# A nanobody on the helical face of a DUF6455 protein

The surface covered by this nanobody was a largely helical face of a DUF6455 domain-containing protein from Roseobacteraceae, where aromatic and aliphatic side chains lay among polar and charged ones. All structures and effects described here were predictions from a structural model, and none was verified by experiment.

Target sequence: MTHHLTPLGTLNRHYWLAVSMAKASGADLVQAYADGRLSAQEWADVVHRCRGCDWVQQCECWLGKSEWGAQTVPSACMNAEVFEWIKLPPAVAKAEP

Starting nanobody: EVQLVESGGGLVQAGGSLRLSCVASGINANLDNGAWYRQPPGNERDWVATIIGDETDYADSVKGRFTVSRDNAKNTLYLQMNSLEPEDTATYYCWDFLRDIWGQGTLVTVSS

Computed backbone of the complex, before any changes:
């Protein structure tokens, strides 16, 4: 199925799609930013990558069905790898007791 | 903790201009990504403009009249509002969505 994908999606729409996907999958963006696991530039990259996505209608459908706590980011999401990575705890330096 | 403080609101005649500022202060108070919303009297809060990285987006009602910009050296977002109309009367809020914090708001009143 070819289309059209000449124009990028709007910034505001894809911001909310990316936030919604993170929330639905359990990737806590605010905590990741506070912990230094997610930079402002990396977040900008997430949103801009989402704007080039061909899966938008299916993404919206999936989000509507999973608003009650889906666990795994769909592999079709262009940001799946980033959101799954954000769910991991930050590296912690350990001191011997 | 980071705090956002809006300023620059006031009373202006229709057709006039105002520039709003949103200053982030506190530890690590960079403001790389943000948005402006407004709440007209008696109405819901409406999205106005967003800046993420170098990209901007605007609500249709303000396109061509409002410009959002950022000065990273000052941790400040700006909203330049030109050709103001009475329907632009609202309390304007800035939002740092990565920290999920809002400013206190600044009132803009546009008289006809």
């Amino acid at each position: 199925m070819t289309h059209h994908l000449t124009p990028l999606g709007t910034l505001n729409r894809h911001y909310w799609l990316a936030v919604s996907m993170a929330k639905a999958s359990g990737a806590d963006l605010v905590q990741a930013y506070a912990d230094g696991r997610l930079s402002a530039q990396e977040w900008a990259d997430v949103v801009h990558r989402c704007r080039g996505c061909d899966w938008v209608q299916q993404c919206e459908c999936w989000l509507g069905k999973s608003e009650w706590g889906a666990q795994t980011v769909p592999s079709a999401c262009m940001n799946a790898e980033v959101f799954e990575w954000i769910k991991l705890p930050p590296a912690v330096a350990k001191a011997e007791p | 903790e980071v705090q956002l403080v809006e300023s620059g609101g006031g009373l202006v005649q229709a057709g006039g201009s105002l520039r709003l500022s949103c200053v982030a202060s506190g530890i690590n108070a960079n403001l790389d990504n943000g948005a402006w919303y407004r709440q007209p009297p008696g109405n819901e809060r409406d999205w106005v403009a967003t800046i993420i990285g170098d990209e901007t987006d605007y609500a249709d009602s303000v396109k061509g009249r409002f410009t959002v910009s950022r000065d990273n050296a000052k941790n400040t977002l700006y909203l330049q509002m030109n050709s103001l109309e009475p329907e632009d009367t609202a309390t304007y809020y800035c939002w740092d969505f990565l920290r999920d914090i809002w400013g206190q708001g600044t009132l803009v009143t546009v008289s006809s």

Residues are numbered sequentially along each chain, not by an antibody scheme. Every mutation was made in the binder, and each mutant was compared with its parent, the best design up to that point.

## The CDR1 and CDR3 loops

Phenylalanine in place of Asn30 appeared to impair predicted binding. This CDR1 asparagine had only grazed the target's Tyr33. The mutant could not be placed reliably on the target, so its contacts offered no explanation.

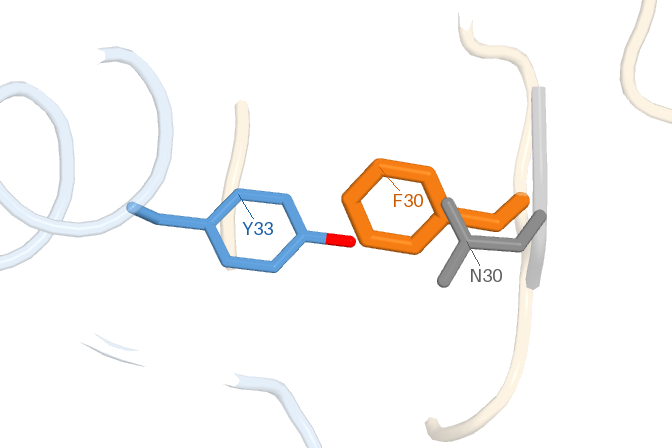
Phenylalanine in place of Asn30, laid onto the parent's pose near target Tyr33, with the old side chain gray, the new one orange and the target blue. Each close-up shows one of several predicted models, with close polar atoms joined by dashes; the discussion ignores those that don't recur across predictions.

With phenylalanine in place of Trp95, glutamate in place of Phe97 and glutamine in place of Arg99, the binder was predicted to hold the target about as before. In CDR3, Trp95 had rested on the target's Tyr15 and Trp16, whereas phenylalanine only brushed Tyr15. Glu97 gave up target Trp43 but stayed against Tyr15 and hydrogen-bonded to it through its own backbone, while Gln99 kept the contact with target Tyr33. The binder's Asn33 also reached Trp43. Gains may have offset losses, and the parent was retained.

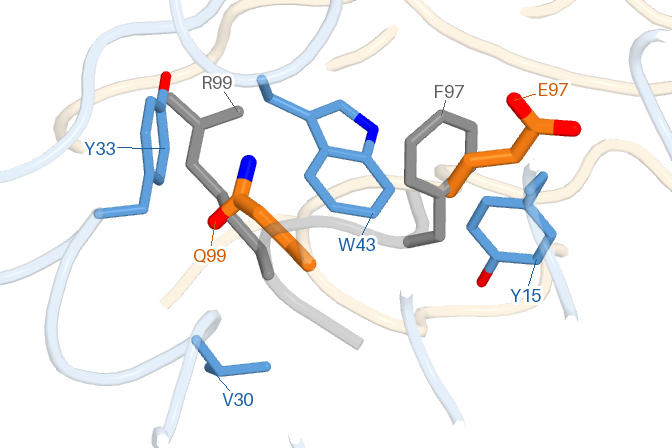
Glutamate in place of Phe97 and glutamine in place of Arg99, with target Tyr15, Tyr33 and Trp43.

## CDR2 and the surface around target Leu11

For proline in place of Thr50, predicted binding went down. Threonine had lain against the target's Leu11, which proline scarcely reached. The binder's Glu55 also left Leu11, and its Asn33 lost a hydrogen bond to the backbone of target Ala40. Proline restricts the backbone and lacks an amide hydrogen, so it may have disturbed the strand supporting CDR2.

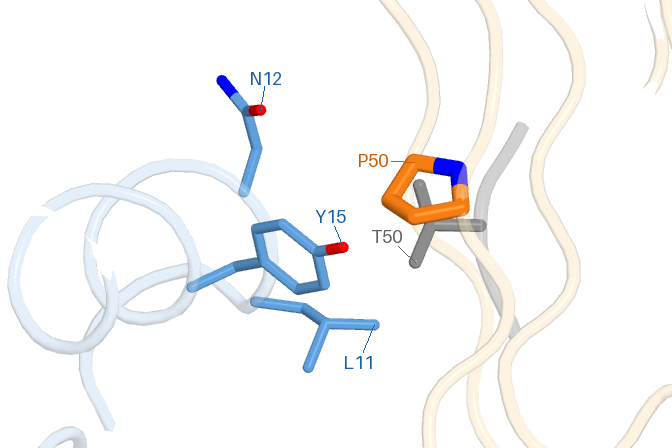
Proline in place of Thr50, with target Leu11, Asn12 and Tyr15.

Tryptophan in place of Ile52, methionine in place of Glu55 and isoleucine in place of Leu98 together appeared to impair modelled binding severely. Ile52 had nestled among the target's Leu11, Tyr15, Ala44 and Val47, Glu55 had formed a salt bridge with target Arg51, and Leu98 had covered target Tyr33, Ala40 and Trp43. No dependable pose emerged. Crowding at position 52 and the loss of the charge pair were plausible causes, but could not be separated.

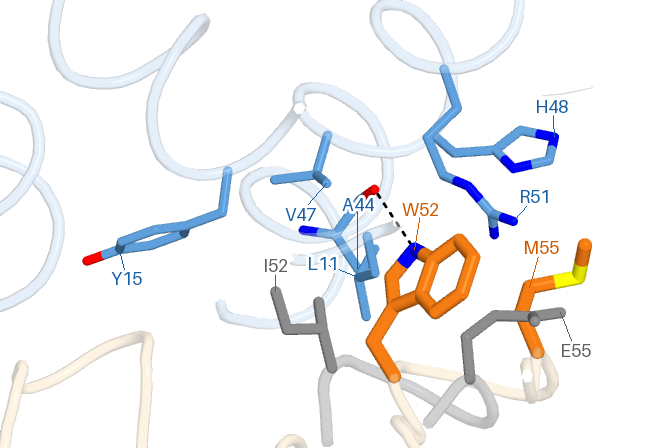
Tryptophan in place of Ile52 and methionine in place of Glu55, with target Leu11, Ala44, Val47 and Arg51.

Once it carried arginine in place of Ile52, asparagine in place of Gly53 and phenylalanine in place of Trp95, the binder was expected to bind far more loosely. Again the model found no convincing arrangement. Gly53 had only skimmed target Ala44, and Phe95 had been tolerated in another combination. Suspicion therefore fell on the charge brought into Ile52's hydrophobic site, although this mutant did not isolate it.

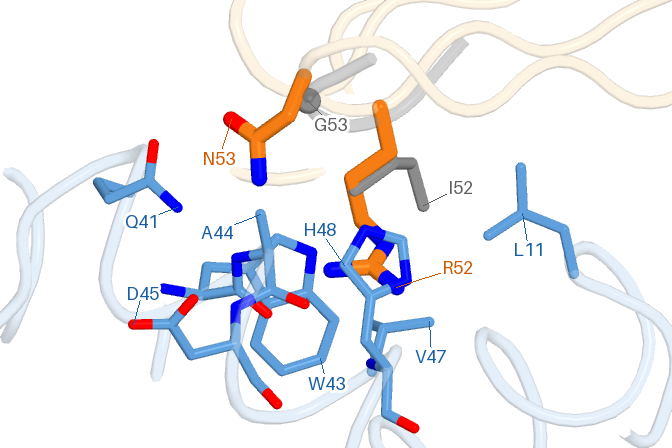
Arginine in place of Ile52 and asparagine in place of Gly53, laid onto the parent's pose by target Leu11, Ala44 and Val47.

With leucine in place of Asp57, predicted binding fell sharply. The aspartate had hydrogen-bonded to the backbone of the target's Leu11 and Asn12, near the start of a helix, where exposed amide groups often welcome a carboxylate. Leucine is similar in size but cannot accept such bonds, which probably explained why no reliable pose remained.

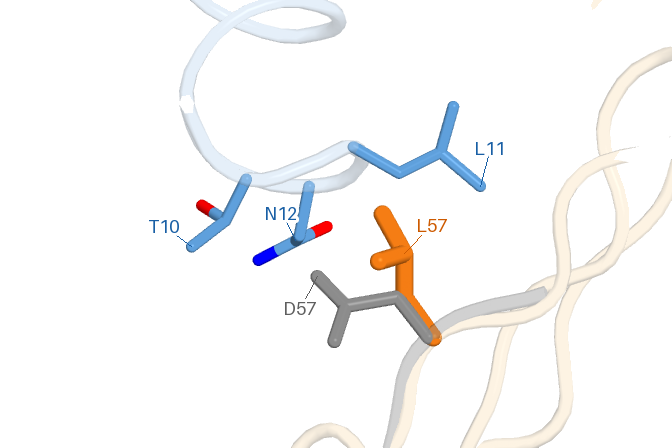
Leucine in place of Asp57, laid onto the parent's pose by target Thr10, Leu11 and Asn12.

Arginine in place of Thr56 appeared to have no effect on predicted binding. Old and new side chains alike made only glancing contact with target Leu11, suggesting that this position faced mostly solvent. The starting design remained the parent.

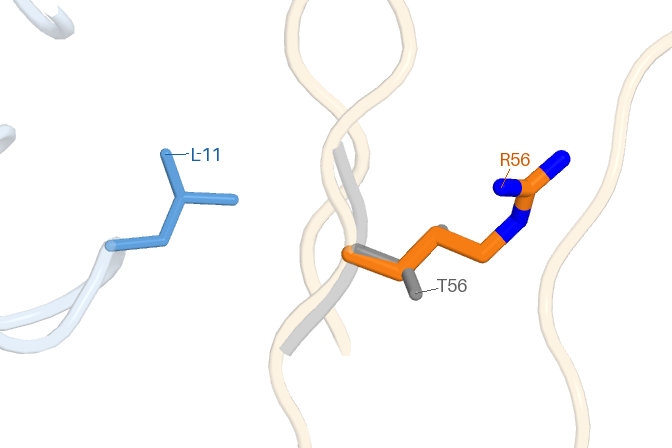
Arginine in place of Thr56, beside target Leu11.

## The helix bearing target Ala40 and Trp43, and its neighbours

Given isoleucine in place of Leu31, phenylalanine in place of Gly53 and leucine in place of Phe97, the binder was predicted to bind more tightly. Phe53 spread over the target's Ala40, Gln41 and Ala44, a surface that glycine had left almost bare. Leu97 kept the contacts with target Tyr15 and Trp43, and position 31 made no lasting contact in either form. The binder's Trp47 and Thr50 gained hydrogen bonds to target Asn12, while its Asn33 traded the bond to Ala40 for packing on Trp43. The new aromatic cover was an attractive explanation, but the credit belonged to the set. This mutant became the parent.

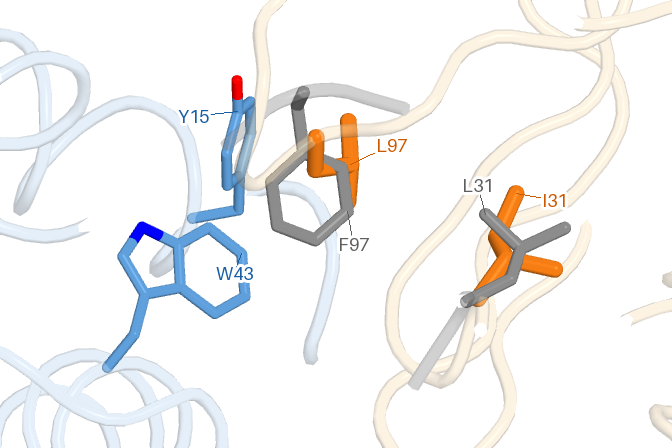
Leucine in place of Phe97 and isoleucine in place of Leu31, with target Tyr15 and Trp43.

For serine in place of Asp57, computed binding dropped steeply. Serine made no sustained contact, the bonds to the target backbone vanished, and the binder slid into another pose in which its Trp47 left target Asn12. Since both leucine and serine had fared badly, the site seemed to require the reach and charge of the carboxylate.

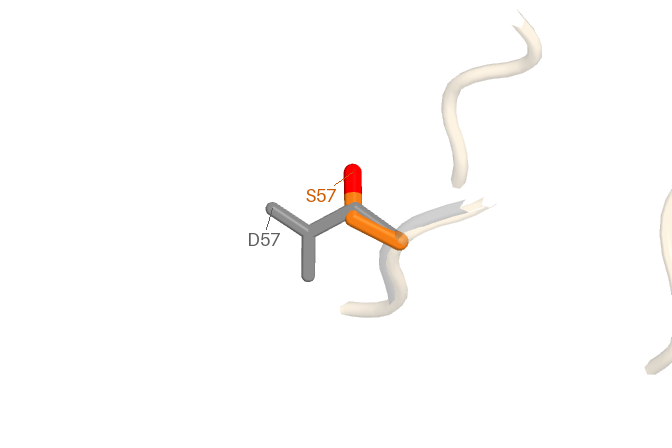
Serine in place of Asp57, with the parent laid onto the new pose and no target residue near enough to draw.

Phenylalanine in place of Ile52 appeared to weaken modelled binding. The ring kept the target's Leu11, Ala44 and Val47 but missed Trp43, which isoleucine touched in this parent. The binder's Phe53 also lost target Gln41, and its Thr50 lost the bond to Asn12. The site apparently suited a compact, branched side chain, consistent with the earlier mutants carrying tryptophan or arginine.

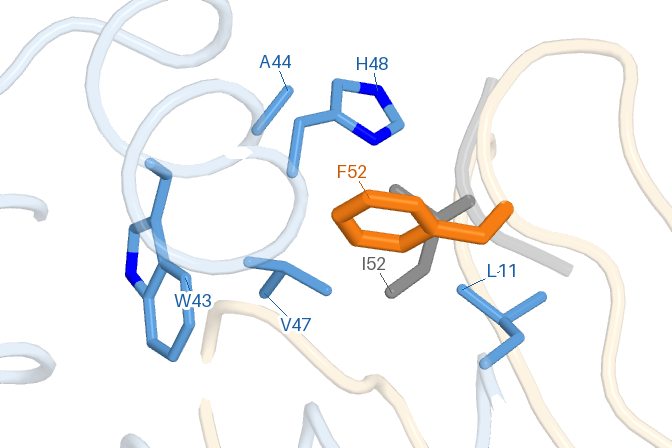
Phenylalanine in place of Ile52, among target Leu11, Trp43, Ala44 and Val47.

With tyrosine in place of Asn33, isoleucine in place of Thr50 and glycine in place of Arg99, the binder was expected to hold on much more weakly. The new tyrosine met target Ala40 instead of Trp43. Ile50 lay against target Leu11, Asn12 and Tyr15, but had no hydroxyl to bond with Asn12, and the binder's Trp47 lost its bond there too. Glycine surrendered the arginine's packing and hydrogen bond with target Tyr33. Added nonpolar contact seemingly did not repay these losses, though no single mutation could be blamed.

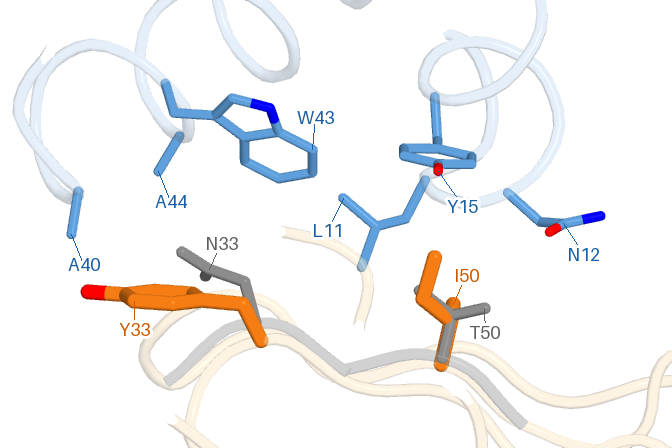
Tyrosine in place of Asn33 and isoleucine in place of Thr50, with target Leu11, Asn12, Ala40 and Trp43.

## The CDR3 side of the interface and nearby loops

For glutamate in place of Asp100, predicted binding went up. Aspartate had hardly reached the target's Val30, whereas glutamate packed against it and formed a salt bridge with target Lys23. The extra methylene group probably carried the same charge just far enough. The binder's Trp95 switched from packing on target Tyr15 to hydrogen bonding with it, and the backbone of Leu97 also bonded to Tyr15. This mutant became the new parent.

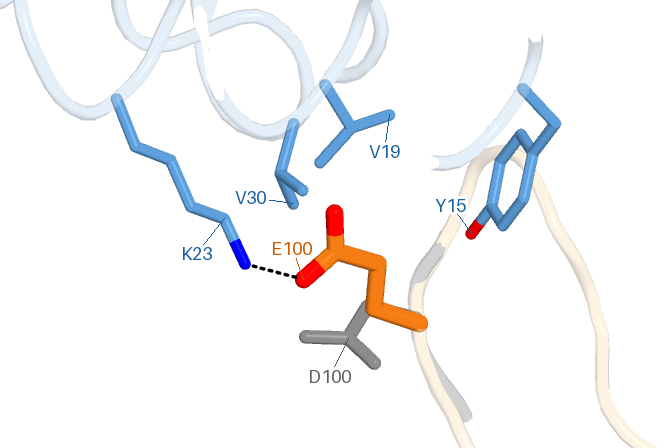
Glutamate in place of Asp100, with target Lys23 and Val30.

Phenylalanine in place of Asn33, leucine in place of Phe53 and aspartate in place of Glu100 together appeared to impair predicted binding. Phe33 touched a broader patch than asparagine had, comprising the target's Tyr15, Ala40, Trp43 and Ala44. However, Leu53 no longer covered Ala40, and Asp100 lost the salt bridge to target Lys23, reversing the preceding mutation.

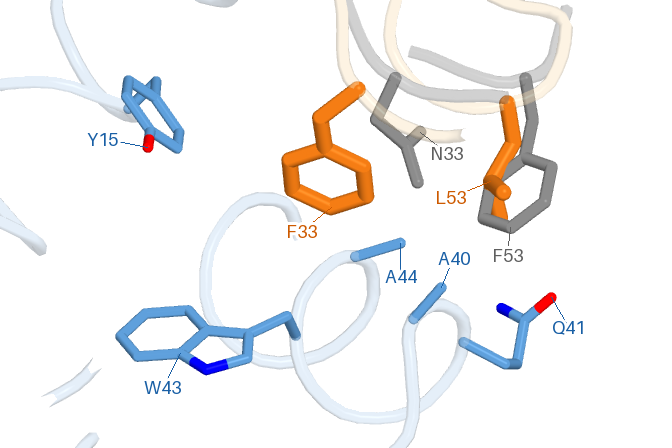
Leucine in place of Phe53 and phenylalanine in place of Asn33, with target Tyr15, Ala40, Gln41, Trp43 and Ala44.

Once it carried phenylalanine in place of Asn33, glycine in place of Phe53 and aspartate in place of Leu98, the binder was predicted to bind far more loosely. Phe33 lay on the target's Ala40, Trp43 and Ala44, but position 53 lost its hold on that helix. Asp98 hydrogen-bonded to target Tyr33 and left Ala40. Across the interface, the binder's Trp47, Thr50 and Asp57 all lost their bonds to target Asn12.

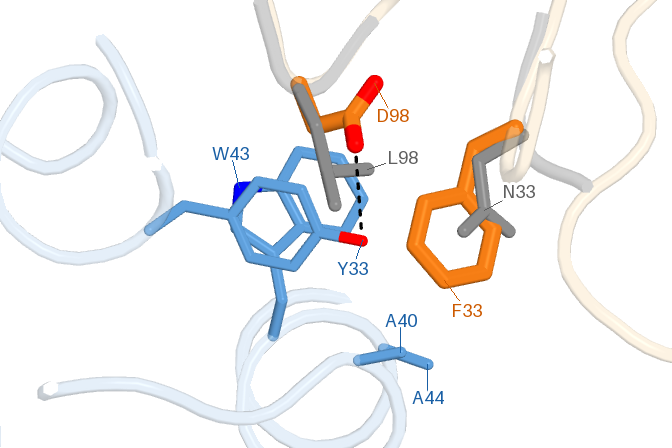
Aspartate in place of Leu98 and phenylalanine in place of Asn33, with target Tyr33, Ala40, Trp43 and Ala44.

With only aspartate in place of Leu98, computed binding again fell heavily. Leucine had fitted among the target's Tyr33, Ala40 and Trp43. In a shifted pose, aspartate kept Trp43, met target Val30 and hydrogen-bonded to target Tyr15. Putting a charge into this nonpolar patch was probably costly, and the mutation could by itself have accounted for the preceding mutant's decline.

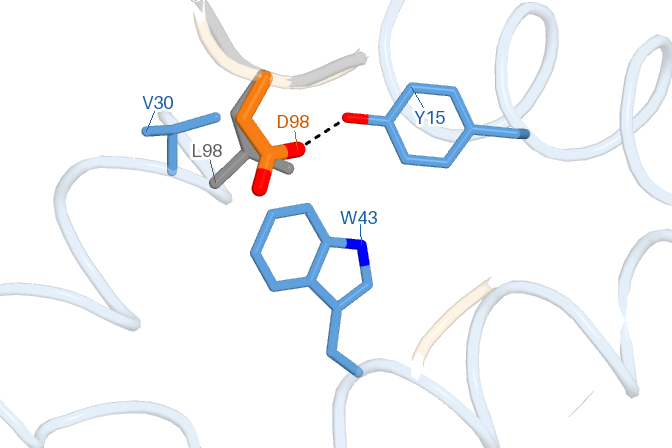
Aspartate in place of Leu98, with the parent laid onto the new pose by target Tyr15, Val30 and Trp43.

Glutamine in place of Leu97 appeared to reduce modelled binding. It stayed against target Tyr15 but lost the backbone hydrogen bond to it, and exchanged packing on target Trp43 for a hydrogen bond. The binder's Ile52 also left Trp43. The exchange seemed unfavorable in this parent, although glutamate had been tolerated here in the starting design, alongside other mutations and with the backbone bond present.

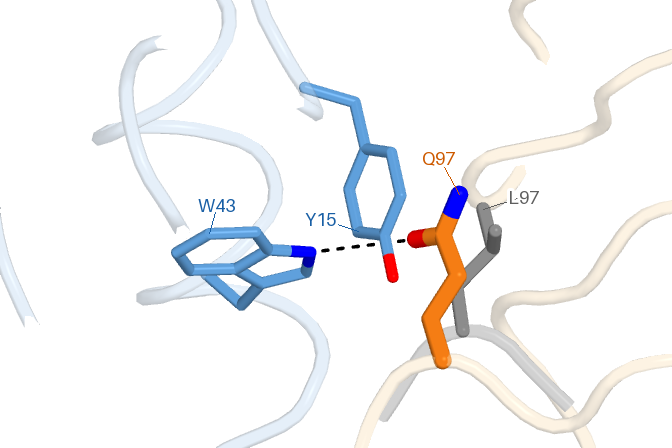
Glutamine in place of Leu97, with target Tyr15 and Trp43.

Bearing serine in place of Leu98, the binder was expected to bind less tightly. Serine still touched the target's Tyr33 and Trp43 but fell short of Ala40. The loss was milder than with aspartate, suggesting that shrinking this side chain carried one cost and charging it another.

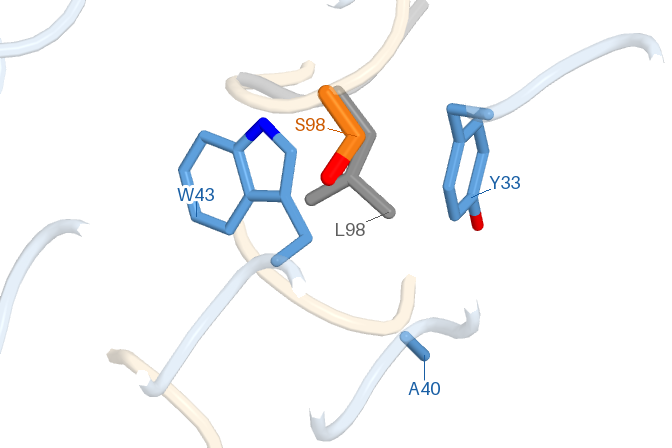
Serine in place of Leu98, with target Tyr33, Ala40 and Trp43.

For phenylalanine in place of Asn33 on its own, predicted binding went down. The ring kept target Trp43 and added Ala40 and Ala44, while the binder's Glu55 lost contact with target His48. These changes did not readily explain the result, but every mutant with an aromatic ring here had fared worse than its parent.

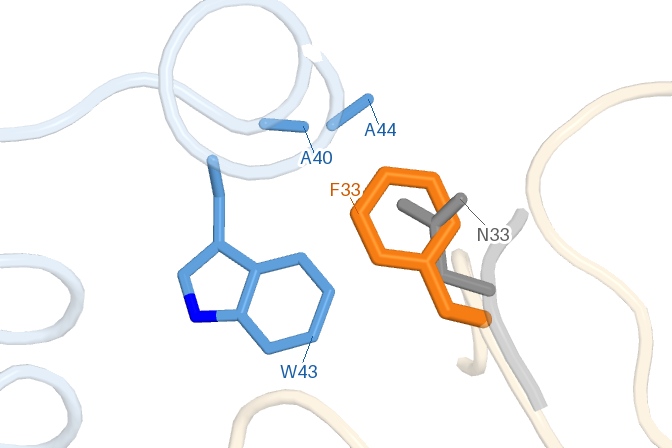
Phenylalanine in place of Asn33, with target Ala40, Trp43 and Ala44.

## The whole interface

The best design carried isoleucine in place of Leu31, phenylalanine in place of Gly53, leucine in place of Phe97 and glutamate in place of Asp100. It was predicted to bind far better than the starting nanobody, with moderate confidence in the modelled interface.

Final nanobody: EVQLVESGGGLVQAGGSLRLSCVASGINANIDNGAWYRQPPGNERDWVATIIFDETDYADSVKGRFTVSRDNAKNTLYLQMNSLEPEDTATYYCWDLLREIWGQGTLVTVSS

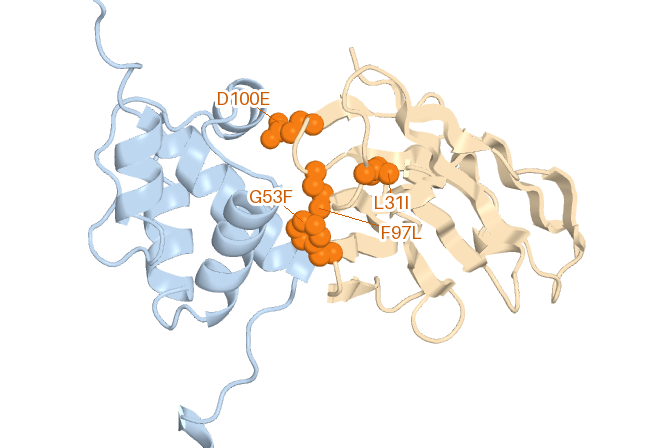
The final complex, with the target pale blue, the binder pale orange and the mutated side chains as orange spheres.

The predictions favored a hydrophobic core with polar anchors at its edges. In the binder's core, they preferred a branched isoleucine at 52 between target Leu11 and Val47, and leucines at 97 and 98 around target Trp43. Phenylalanine at 53 over target Ala40 and Ala44 belonged to the favored combination, though it was never tested alone.

At the edges, they favored aspartate at 57 against the target backbone, threonine at 50 beside target Asn12, and a glutamate at 100 long enough to reach target Lys23. The binder's Glu55 and Arg99 also contributed contacts, but were changed only in combinations. The predictions argued against replacing Asp57, placing proline at 50, adding aromatic bulk at 30, 33 or 52, and putting a polar or, especially, an acidic side chain at 98.